A loop tryptophan, flanked by prolines, was the most distinctive residue of this site on a START domain-containing protein from Lacihabitans lacunae.

Target sequence: MNIKSLKTLFVFALILVGFNVSAQSSEWKFVKESNGVKVYYKTVEGSDIKEVKITTSFNASMNAIISVLTDVENYPKWVYGAVKSKEVSRQSAHDLNYYNKIDFPWPLSDRDIVIHTHITQDPKTKVVHSVSNANSSLVPLEKGYVRMTKFNSKWTFTPNGNNIKGEYEFSSNPGGNIPSWMVNMALDEGPVKTIQNLKKLIYSSESSNKSELVSLE

Starting minibinder: ETLIEFFEENGGDEPPDEEFLEKFKEFMKKNGKKKPPNIDDWSEDELIDLFKKIAYALFLLIILRQ

This is the structural model for those sequences.
Amino acid sequence: MNIKSLKTLFVFALILVGFNVSAQSSEWKFVKESNGVKVYYKTVEGSDIKEVKITTSFNASMNAIISVLTDVENYPKWVYGAVKSKEVSRQSAHDLNYYNKIDFPWPLSDRDIVIHTHITQDPKTKVVHSVSNANSSLVPLEKGYVRMTKFNSKWTFTPNGNNIKGEYEFSSNPGGNIPSWMVNMALDEGPVKTIQNLKKLIYSSESSNKSELVSLE
Amino acid sequence: ETLIEFFEENGGDEPPDEEFLEKFKEFMKKNGKKKPPNIDDWSEDELIDLFKKIAYALFLLIILRQ
């Protein structure tokens, strides 16, 4: 069986089955663990796309976690590189758009991004999903910033005894030639640090009851 | 682009050492537009900090398909 045939069949299966791509993917491969944060990769067969999953456990209530995640104007305190975050619009307590300015190091230009987030909870399992995607046209371009137009990610928060299991997933196309130590350093400097700071903020703030889900109004 | 090419040509399977960081410093001095005038005075910690920030910025651009 040639490699071309496998790639063609996989793409065709994605189209025909819709959102069942994960059922046909390779298993998750462990990459690293740092301070209670685990990183996994999964290769999508026949594609250059890799799925990245970052997992951690929160010793906090669901309300405390979601309160911090929806307080978007406070993101510079924990999201690495974020220097300003502003709510742009809100359709409900758990469906909103926000704008981030992100410092990039010299000699790279600073970036900005507009993100739509929608949060749901399964009424039986109490599992919470927070799905985020770029929504670039909602905010006019700003001089001095390069607009990031591609982004999708998902948080899954699963009750697990007295803790909440958090899983953060996003798609990537890293290219074949980037050394693994560089990827590991980038993960430590960005997303791992962000998650560690998130945990510190949740634990130290003792968040109020403001995260109790209001009806979708 | 040029940063990606530098890491492909000079990156190994091993964490960066002092020799690699010196190569990185010289690459940035040669190829960085509007370089900071004090880059020659930077400490090793300042250079490592820049390197980590660039690694993350490239992660965002490449991994998120920007």

The binder's third helix ran along the site, while a binder loop met that tryptophan, target Trp106. All structures and binding changes here came from a predictive model's assessment of each variant's interface, not from measurement.

## Variant 1: P36R + A55V + I63M

Binder Pro36 touched target Trp106, Ala55 touched target Met182, and Ile63 lay against target Phe170, Ser172 and Pro174. Computed binding went up, making this the incumbent. Arg36 stayed on Trp106, Val55 added target Met185 and Ala186, and Met63 reached target Lys50 and Ile178, with a backbone hydrogen bond to Ser172. Fuller packing may have helped, though no mutation was isolated.

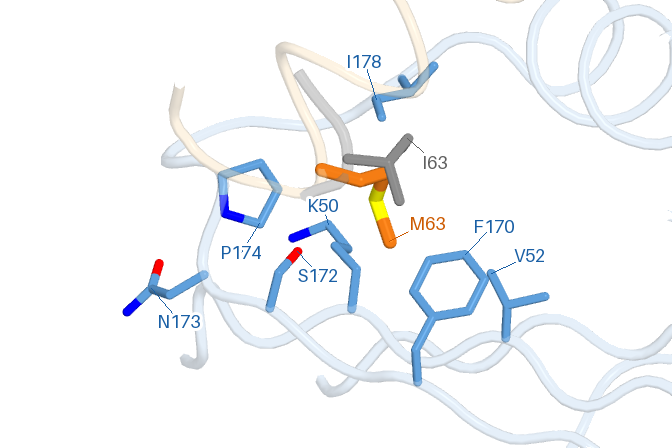
I63M near target Lys50, Phe170, Ser172 and Ile178, with the old side chain gray, the new one orange and target residues blue. These views use one predicted model apiece and draw its polar contacts as dashes; only those that persist from model to model count as bonds in the text.

## Variant 2: K35G + L64F

Binder Lys35 only grazed target Trp106, and Leu64 rested on target Phe151. The pair gave a better predicted binder and was kept. Gly35 remained peripheral, while Phe64 also covered target Lys150, Phe170 and Ser172, plausibly filling space that leucine had left open.

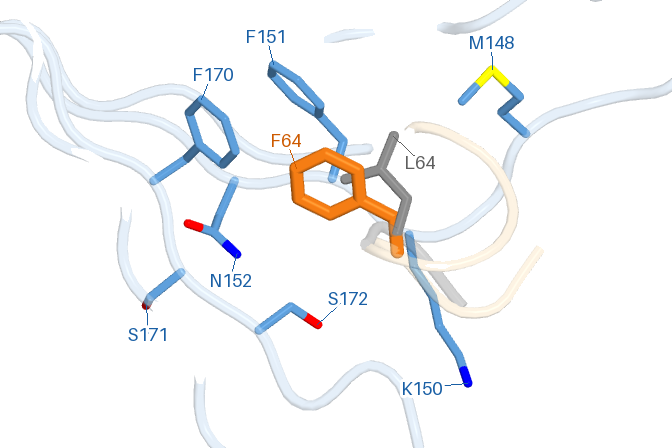
L64F among target Lys150, Phe151, Phe170 and Ser172.

## Variant 3: F7L + Y56F

Binder Phe7 leaned on target Trp181, and Tyr56 sat among target Tyr80, Ala186 and Glu189 to Pro191. By the model, this variant was less likely to bind. Phe56 kept the same neighbours, but Leu7 left Trp181 and merely brushed target Met182. Losing either aromatic packing or the tyrosine hydroxyl could have been responsible.

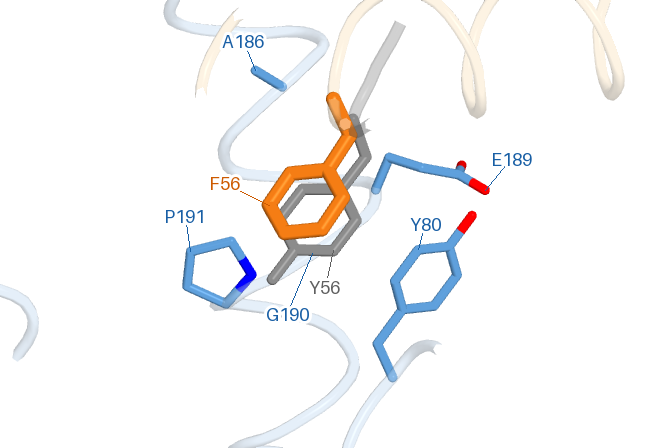
Y56F beside target Tyr80, Glu189 and Pro191.

## Variant 4: M28L + F51Y

Binder Met28 contacted target Trp106 and Pro107, and Phe51 contacted target Trp181 and Met185. Computed binding rose, and both mutations were carried forward. Leu28 kept its partners, whereas Tyr51 retained only Met185. Small gains and losses elsewhere offered no clear explanation.

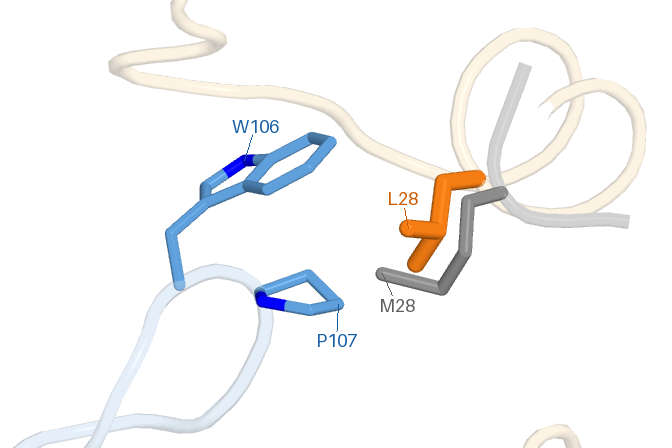
M28L next to target Trp106 and Pro107.

## Variant 5: L61D

Binder Leu61 packed against target Phe104 and Arg111. The mutation made a poorer predicted binder, so the incumbent stood. Asp61 formed a salt bridge with Arg111 but gave up Phe104. The charge pair probably could not repay the lost hydrophobic contact and the cost of stripping water from a carboxylate.

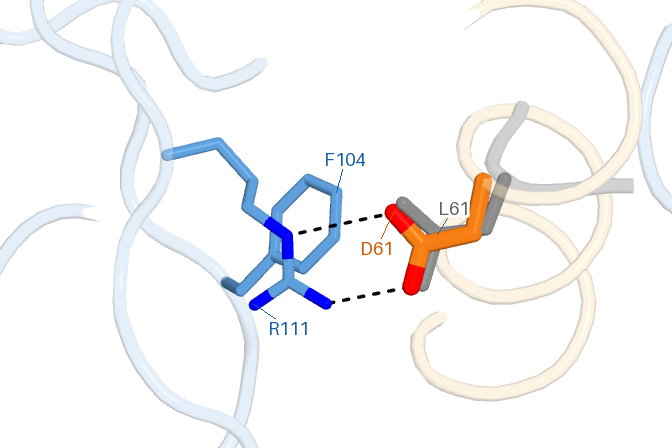
L61D beside target Phe104 and Arg111.

## Variant 6: E9K

Binder Glu9, in the first helix, had no consistent target contact. The model made the variant more likely to bind, and it became the incumbent. Lys9 had no steady partner either, so contacts did not explain the gain. An indirect charge effect was one possibility.

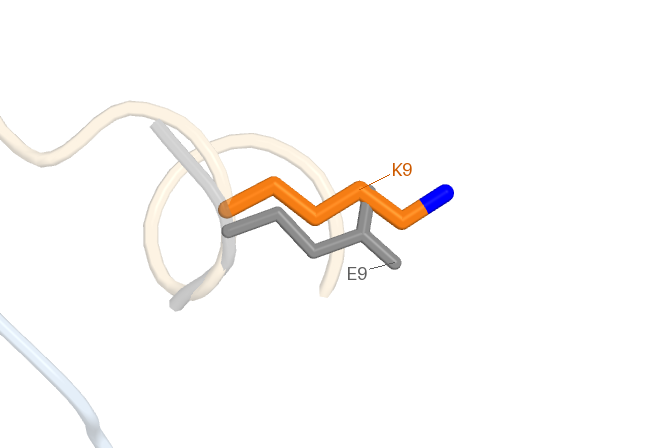
E9K, with no target residue close enough to draw.

## Variant 7: L50Y + I54V

Binder Leu50 lay on target Trp106, and Ile54 on target Pro105. Computed binding went down, and the pair was dropped. Tyr50 touched Pro105 and hydrogen-bonded to the Trp106 backbone, while Val54 stayed on Pro105. The smaller valine may have packed less snugly, though the two effects were not separated.

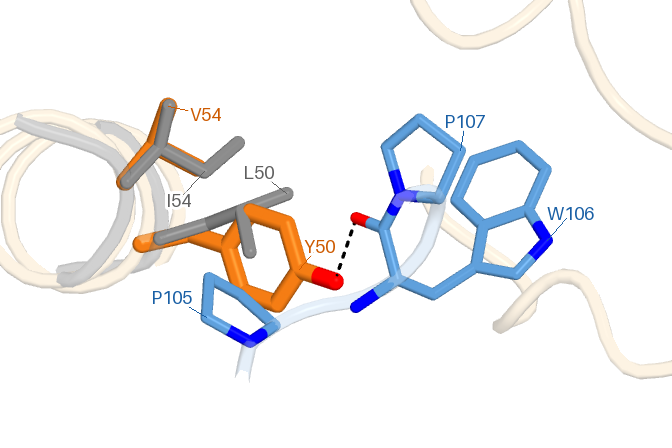
L50Y + I54V along target Pro105, Trp106 and Pro107.

## Variant 8: G12S + L61D

Binder Gly12 skimmed target Trp181, and Leu61 rested against target Phe104 and Arg111. This was a poorer predicted binder than the incumbent. Ser12 made only glancing contacts, and Asp61 again traded packing for the Arg111 salt bridge, the likely cause given variant 5.

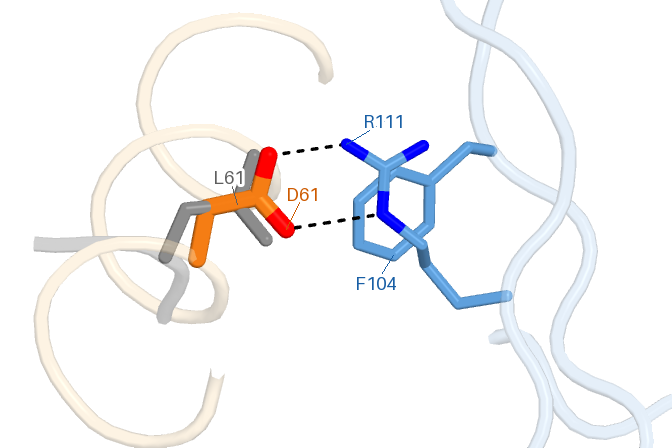
L61D with target Phe104 and Arg111.

## Variant 9: V55I + F59T

Binder Val55 touched target Trp181, Met182 and Met185, while Phe59 nestled among target Phe170, Ile178, Val183, Ala186 and Leu187. Computed binding fell sharply, and neither mutation was kept. Ile55 preserved valine's contacts, but Thr59 reached only Ala186. A largely emptied hydrophobic pocket seemed the best explanation.

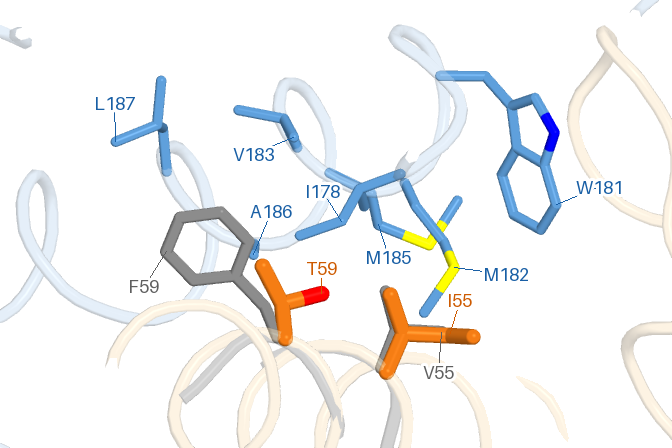
V55I + F59T near target Ile178, Met182, Met185, Ala186 and Leu187.

## Variant 10: R36H + K53Y + I54E

Binder Arg36 lay against target Trp106, and both Lys53 and Ile54 against target Pro105. The variant was far less likely to bind, by the model, and was discarded. It could not be placed reliably, so its contacts were unknown. Putting glutamate against a nonpolar proline was one suspect.

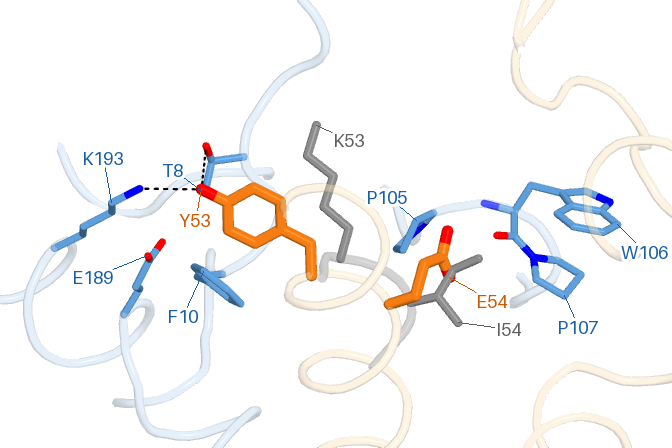
K53Y + I54E with target Pro105, Trp106 and Glu189.

## Variant 11: V55Y + L61I

Binder Val55 faced target Trp181, Met182 and Met185, and Leu61 faced target Phe104 and Arg111. The result was a much poorer predicted binder, leaving the incumbent in place. Tyr55 lost Met182, while Ile61 kept its partners and added target Leu108. Tyrosine may have been too bulky against the target helix, although isoleucine's branching could also have mattered.

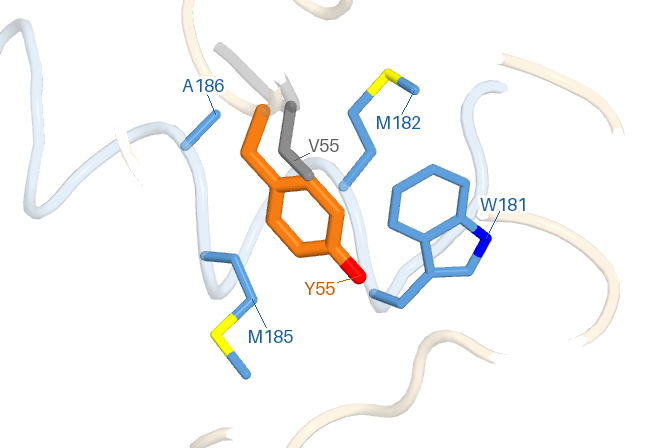
V55Y against target Trp181, Met182 and Met185.

## Variant 12: G32P + L50Y

Binder Gly32 had marginal contact with target Trp106, on which Leu50 packed. Computed binding went up, and this became the incumbent. Tyr50 touched both target Pro105 and Trp106 and hydrogen-bonded to the latter's backbone. Pro32 had no steady partner, but binder Asn31 and Lys33 gained contacts with Trp106. Proline may have stiffened the loop favorably. Unlike in variant 7, Tyr50 also had binder Ile54 alongside, so its value may have depended on context.

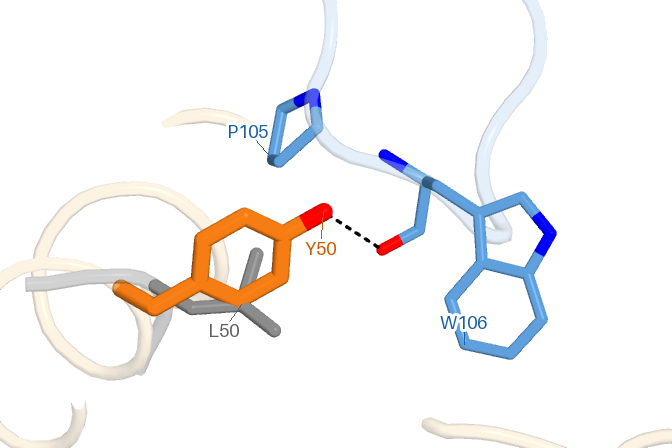
L50Y beside target Pro105 and Trp106.

## Variant 13: D13P + R36L + F59D

Binder Asp13 brushed target Trp181 and Met185, Arg36 touched target Trp106, and Phe59 occupied the pocket around target Phe170 and Leu187. Computed binding dropped steeply, and the variant was set aside. No trustworthy binding arrangement emerged. A charge in that nonpolar pocket was the likeliest problem, in line with variant 9, though the other mutations may have contributed.

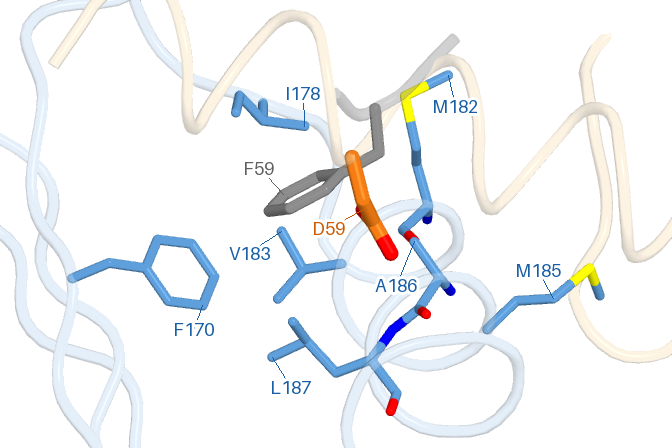
F59D, overlaid on the earlier design's pose, among target Phe170, Ile178, Ala186 and Leu187.

## Variant 14: G35Y

Binder Gly35 hardly reached target Trp106. Tyrosine left the design less likely to bind, by the model, so glycine stayed. Tyr35 made little contact itself, and binder Lys33 lost its hydrogen bonds to target Trp106 and Pro107. The loop perhaps needed glycine's flexibility to settle there.

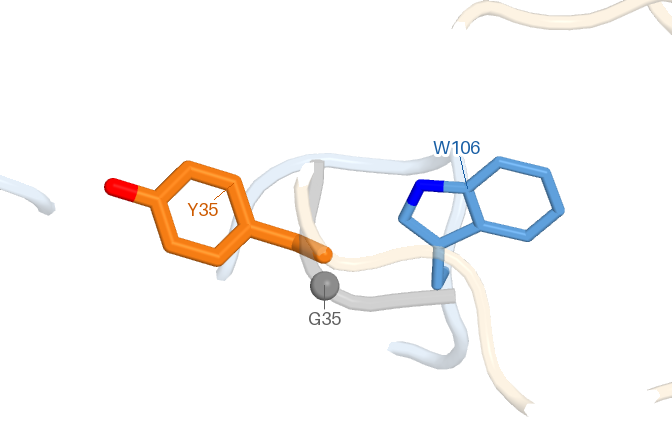
G35Y near target Trp106.

## Variant 15: K33Q + Y50I

Binder Lys33 packed and hydrogen-bonded at target Trp106 and Pro107, and also bonded to target Ser109. Tyr50 contacted target Pro105 and Trp106. Computed binding declined, and the incumbent held. Gln33 lost the bonds to Pro107 and Ser109, and Ile50 touched only Pro105. Either loss could have loosened the hold on this target loop.

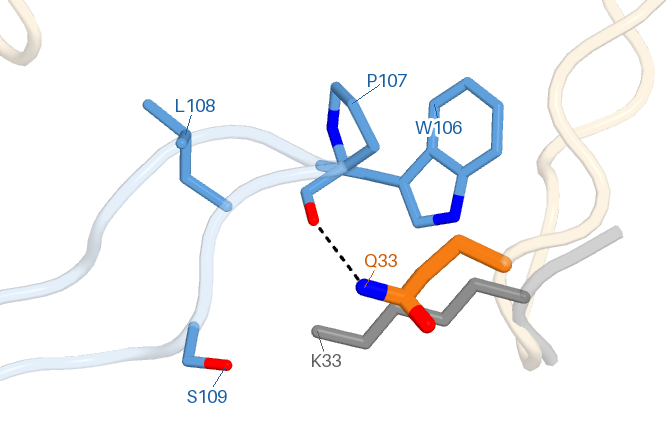
K33Q alongside target Trp106, Pro107 and Ser109.

## What the predictions favor

Variant 12 was the best overall, a far better predicted binder than the start, with a confidently modelled interface. It carried E9K + M28L + G32P + K35G + P36R + L50Y + F51Y + A55V + I63M + L64F.

Final sequence: ETLIEFFEKNGGDEPPDEEFLEKFKEFLKKNPKKGRPNIDDWSEDELIDYYKKIVYALFLLIMFRQ

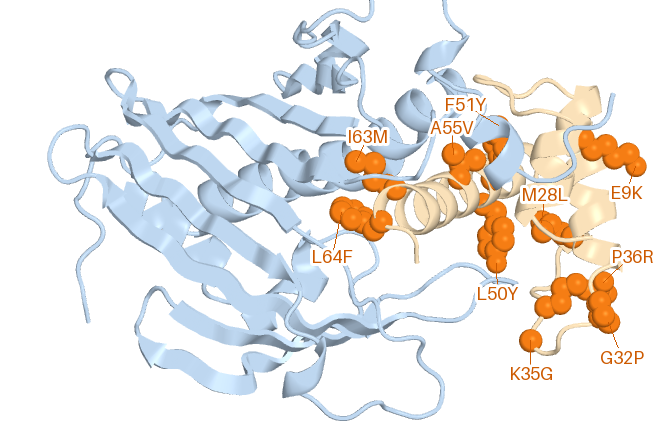
The final complex, with the target pale blue, the binder pale orange and side chains that differ from the start as orange spheres.

The predictions favored a mostly hydrophobic face on the binder's third helix: Phe59 in the pocket by target Phe170 and Leu187, Leu61 on target Phe104, Ile54 on target Pro105, and compact Val55 against the target helix. Designs with long Met63 and aromatic Phe64 near target Ser172 also fared well. Around target Trp106, the favored combination was binder Tyr50 and Lys33 for packing and hydrogen bonds, with Pro32 and Gly35 in the loop.

The model disfavored tyrosine at binder position 35 and aspartate at 61, despite its salt bridge. Small polar or charged residues at 59, glutamate at 54 and tyrosine at 55 also looked worth avoiding, although those were only tried alongside other mutations.